User: The target is ribonuclease VapC from Bacteroidales.

Target sequence: MKGFILDTDTWIEYFRHRGGVETHIAATPANQIFASEVSIAELTYGTLHSKAVERHLQEPKEIEETFTILPLGDWTRDYAEIRQSLASQGLIVGDFDIMIAVTARHHGLTVVTQNTKHFEKISGIQCVDWI

Starting minibinder: DDDDDLSDDELLERLLEVIEELEEANPEMTFQDFKAQVFIRFRGLRGGQYDKLFEALKYMKYSEDEVVDFDELRRRLREFFRRR

Every structure and binding outcome here comes from computation, not experiment. What does D33S+R43N+G44D do to the binder?

Reply: Predicted affinity falls sharply. In the starting binder, D33 hydrogen-bonds to the backbone of target A30, while R43 lies against target Y14 and H17 and forms a salt bridge with E22. Shortening both may remove those anchors, but the mutant cannot be placed reliably, so the cause is uncertain. The start remains the working design.

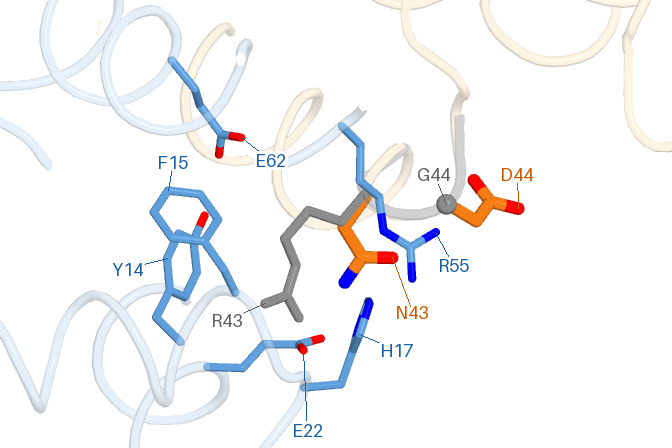
R43N and G44D overlaid on the earlier pose near target Y14, E22 and R55, with old side chains gray, new ones orange and target residues blue. In every panel, a dashed line is a polar contact in that particular model; the description keeps to bonds found in a majority of the models.

User: What about Q32K+F54V?

Reply: This brings a large fall in predicted affinity. Binder Q32 normally hydrogen-bonds to the backbone of target T66, and binder F54 covers target Q58, K61, E62 and E65. Either loss could matter, and there is no dependable model of the complex to separate them.

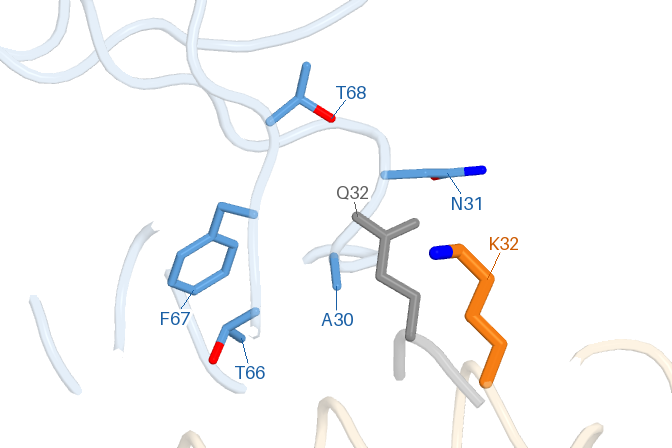
Q32K beside target A30, N31 and T66.

User: And D4S+F54I?

Reply: Predicted affinity rises, and this becomes the working design. Binder position 4 has no lasting target contact, and I54 only grazes target E65. Elsewhere, binder R43 switches its salt bridge from target E22 to E62, the binder's L45 backbone hydrogen-bonds to target Q58, and binder R46 meets target R55. Removing the bulky ring may let that loop settle differently.

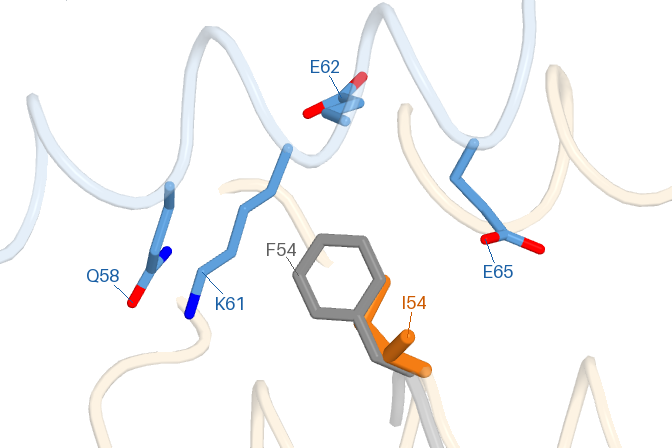
F54I with target Q58, K61, E62 and E65.

User: How does R46S+Y50K+D51E fare?

Reply: Predicted affinity holds about level, so the working design stays. Binder K50 gains a salt bridge with target E62, but position 51 loses one with target K61. Serine at binder 46 gives up both packing and charge repulsion with target R55. These effects may cancel.

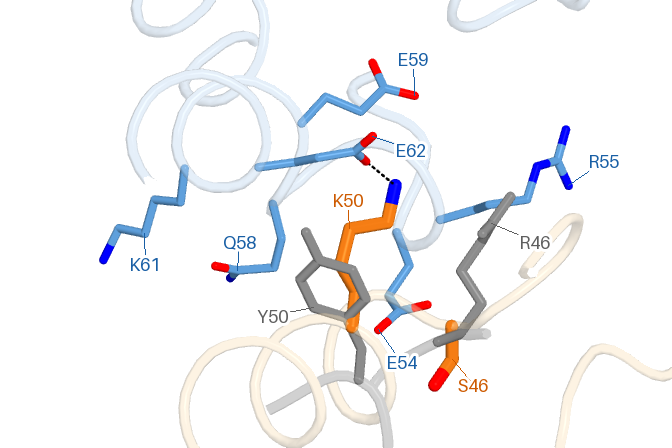
Y50K and R46S near target E54, R55, Q58 and E62.

User: What happens with A36V+Y50H+K58R?

Reply: Predicted affinity rises, and all three changes join the working design. On the binder's second helix, V36 reaches target T66 as well as F67. On its third, H50 hydrogen-bonds to target E62, and R58 forms a salt bridge with target E65, which lysine only brushed, while binder K35 loses its own bridge there. Fuller packing and better polar pairing could both contribute.

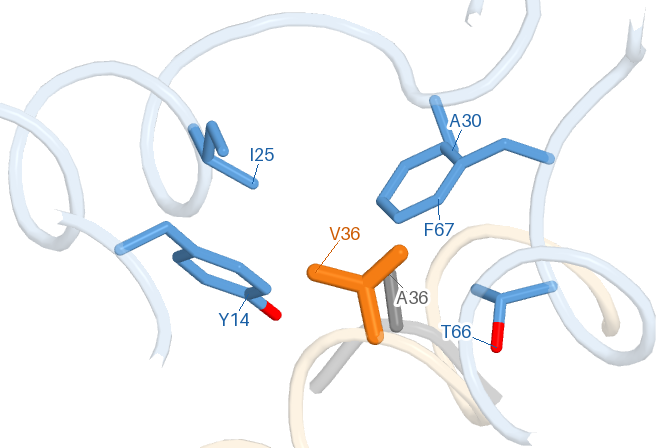
A36V with target T66 and F67.

User: What does H50K+V67T+R76K do?

Reply: It lowers predicted affinity steeply. Binder K50 replaces the hydrogen bond to target E62 with a salt bridge, while the binder's L45 backbone releases target Q58. Binder positions 67 and 76 make no stable target contact, so the interface does not readily explain so large a fall.

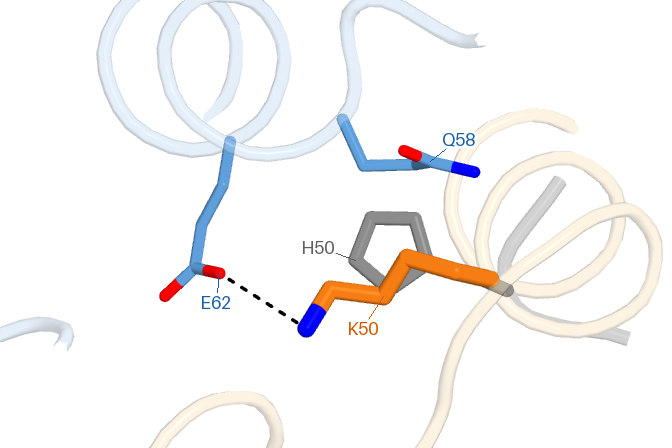
H50K beside target Q58 and E62.

User: And Q37M+R58M+D65Q?

Reply: Predicted affinity falls a long way, with no trustworthy placement of the binder. Methionine can reproduce neither binder Q37's hydrogen bond to the target A26 backbone nor binder R58's salt bridge with target E65. Those losses are plausible causes, though binder D65, which only skims target N31, changes too.

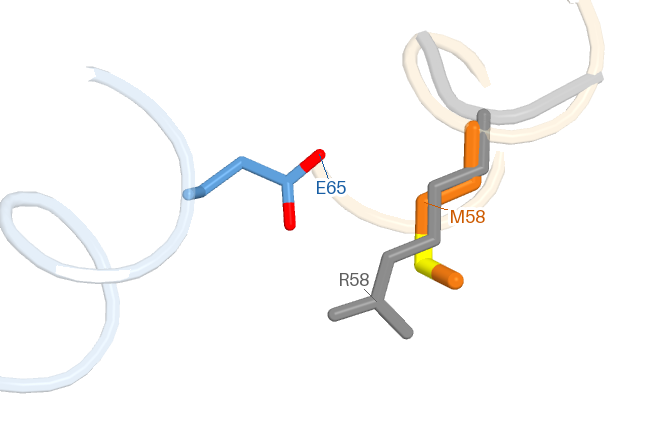
R58M overlaid on the earlier pose beside target E65.

User: How about V36A+H50K?

Reply: This mutant's predicted affinity falls. Binder A36 keeps target F67 but no longer reaches T66. Binder K50 again pairs with target E62, and the bond from binder L45 to target Q58 again disappears. Either change could be responsible.

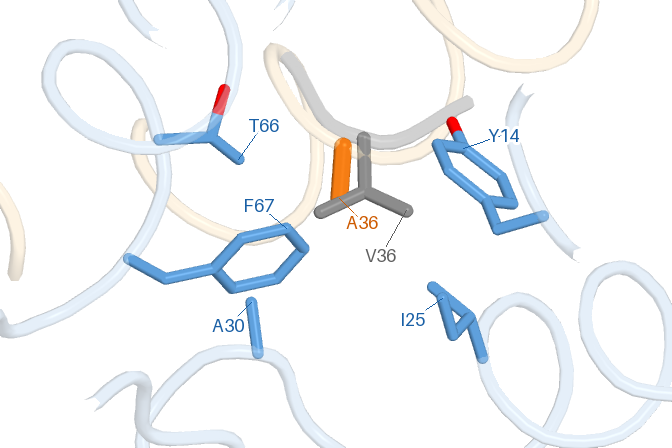
V36A near target T66 and F67.

User: What comes of R43W+D51L+R58K?

Reply: A fall in predicted affinity. Binder R43 spans target Y14, F15 and R18 and pairs with E62, whereas tryptophan rests only against target H17. Binder L51 and K58 touch the target but lack their predecessors' salt bridges to target K61 and E65. Packing seems a poor substitute for these charge pairs.

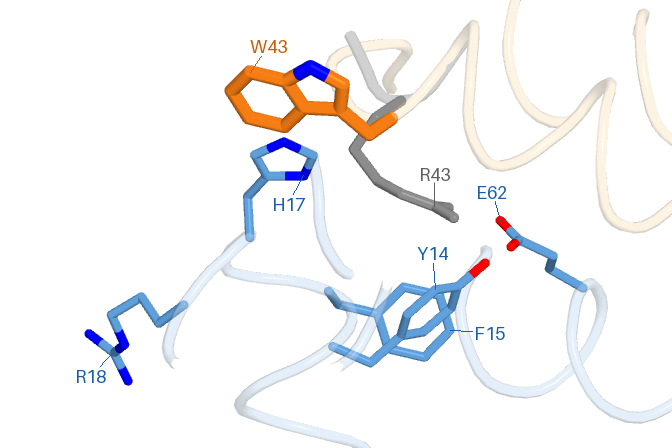
R43W among target Y14, F15, H17, R18 and E62.

User: And V36A+H50K+I54F?

Reply: Predicted affinity drops. Binder F54 touches target Q58 and E62 in addition to K61 and E65, but binder D51 loses its salt bridge and L45 its backbone bond. V36A+H50K already falls without the ring, so the broader contact evidently fails to rescue that pair.

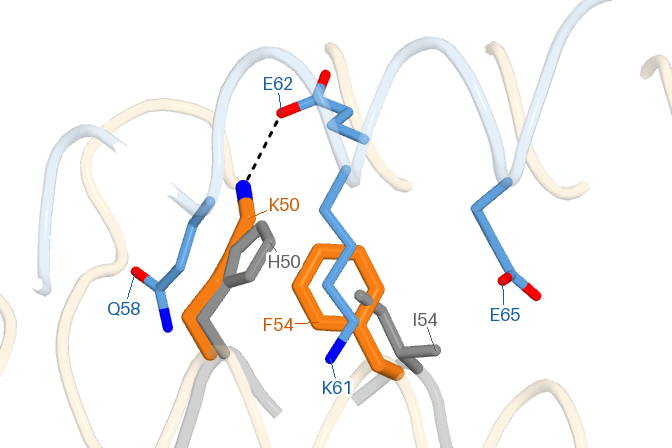
I54F and H50K with target Q58, K61, E62 and E65.

User: What about D51E+K61G?

Reply: Predicted affinity is essentially unchanged. The longer E51 in the binder loses the salt bridge with target K61, suggesting that this pair is dispensable. The binder's own position 61 lies in a loop and makes no persistent contact with either side chain in place. Neither change is kept.

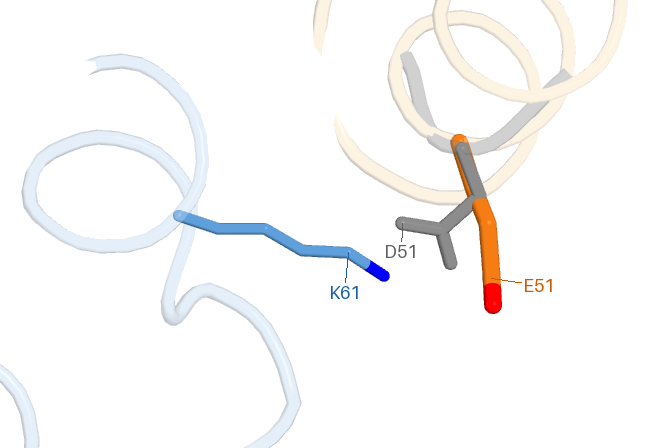
D51E beside target K61.

User: How does K35E+Q37Y do?

Reply: Predicted affinity falls heavily, and no reliable bound arrangement emerges. Binder K35 and Q37 ordinarily hydrogen-bond to the target backbone at E65 and A26, respectively. Glutamate may be repelled by target E65, and tyrosine may be too bulky to replace glutamine, but neither effect is isolated.

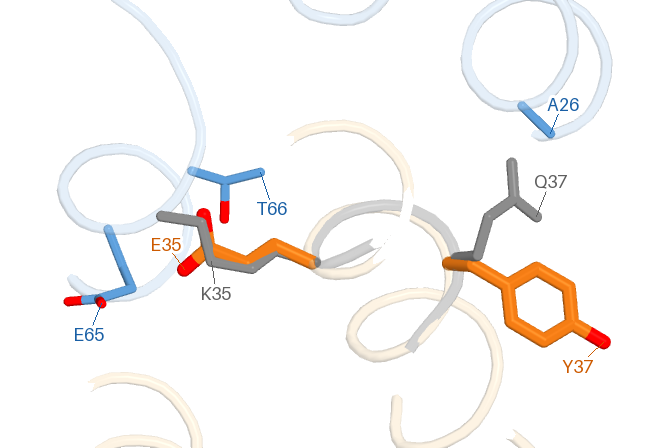
Q37Y and K35E overlaid on the earlier pose near target A26, E65 and T66.

User: And L6D+R46S+H50K?

Reply: Here predicted affinity falls. Binder S46 lets go of target R55, and binder position 6 has no regular contact before or after. Binder K50 pairs with target E62, while binder L45 loses its bond. Since R46S also appears in a neutral mutant, suspicion leans toward losing the histidine.

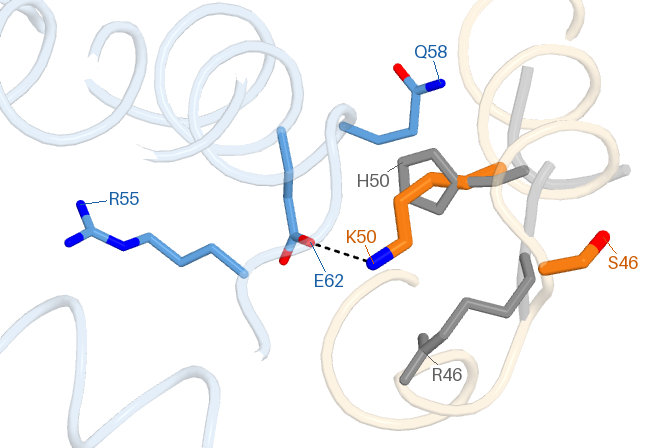
H50K and R46S with target R55, Q58 and E62.

User: What does I40M+L45F+R58K give?

Reply: Much lower predicted affinity. Each new residue keeps its predecessor's partners, including target Y14, E22 and A26 for binder M40. However, binder Q37 and H50 lose their hydrogen bonds, and binder I54 leaves target K61. The altered shapes may shift the binder enough to disturb those contacts.

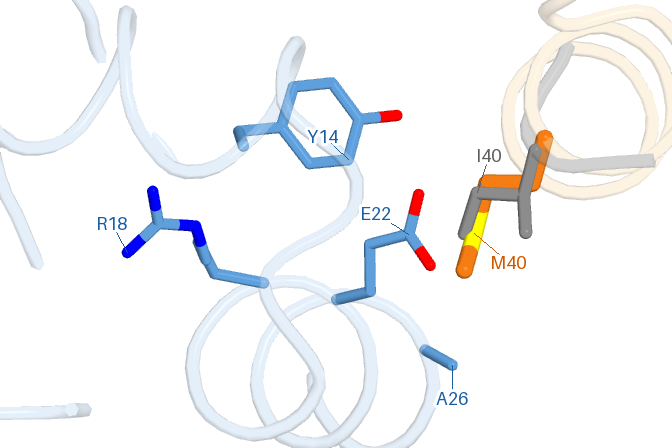
I40M among target Y14, R18, E22 and A26.

User: How about D2N+H50K?

Reply: Predicted affinity goes down. Binder position 2 does not engage the target, making H50K the likely cause despite its salt bridge with target E62. Every mutant with K50 lacks the bond from binder L45 to target Q58, including the neutral one that replaced tyrosine. Lysine may therefore be comparable to tyrosine here but fit less well than histidine.

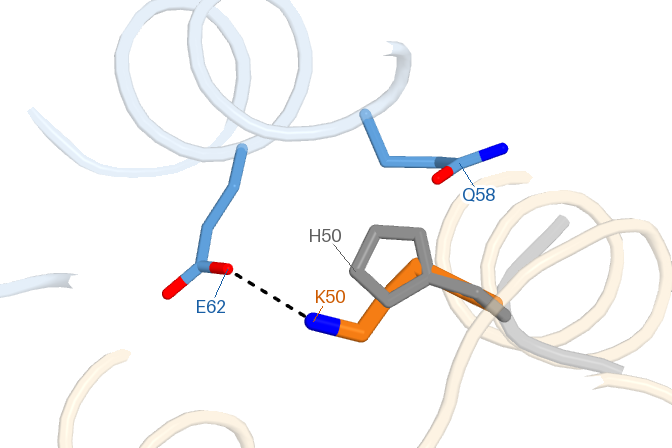
H50K near target Q58 and E62.

User: And D1N+L77F?

Reply: Predicted affinity barely moves, so the working design stands. Neither the binder's first residue nor position 77, on its fourth helix, holds a contact with the target before or after.

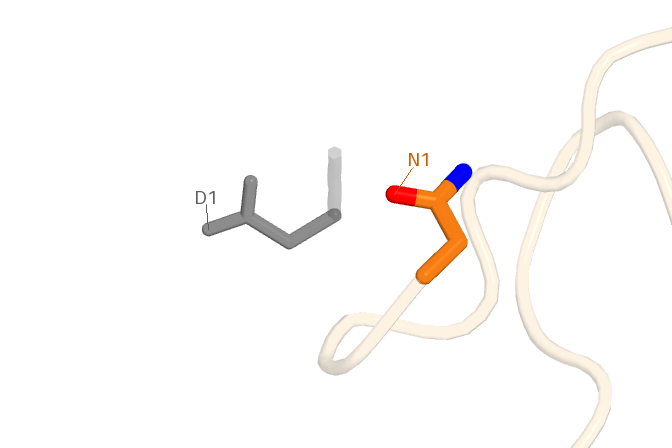
D1N with the old binder overlaid on the new pose and no target residue close enough to draw.

User: Which design comes out best, and what does this target want?

Reply: The best carries D4S+A36V+Y50H+F54I+K58R, with a confidently modelled interface and predicted affinity far above the start.

Final sequence: DDDSDLSDDELLERLLEVIEELEEANPEMTFQDFKVQVFIRFRGLRGGQHDKLIEALRYMKYSEDEVVDFDELRRRLREFFRRR

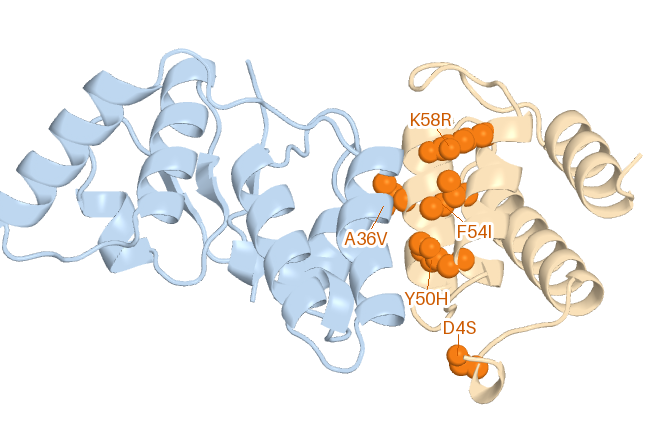
The whole final complex, with the target pale blue, the binder pale orange and side chains that differ from the start as orange spheres.

The predictions favor a second binder helix with compact hydrophobic residues: V36 against target T66 and F67, and I40 against target Y14, E22 and A26. Binder F39 lies on target E62 and E65, while the binder's polar Q32, D33, K35 and Q37 hydrogen-bond to the target backbone.

Target E62 and E65 appear best served by arginines at binder 43 and 58 and histidine at 50, with isoleucine at 54 and the L45 backbone within reach of target Q58. The salt bridge from binder D51 seems less important.

The predictions argue against replacing binder H50 with lysine. They also disfavor mutants that strip the second helix's hydrogen bonds, replace either of those arginines, or reshape positions 40 and 45, although that evidence comes from combined changes.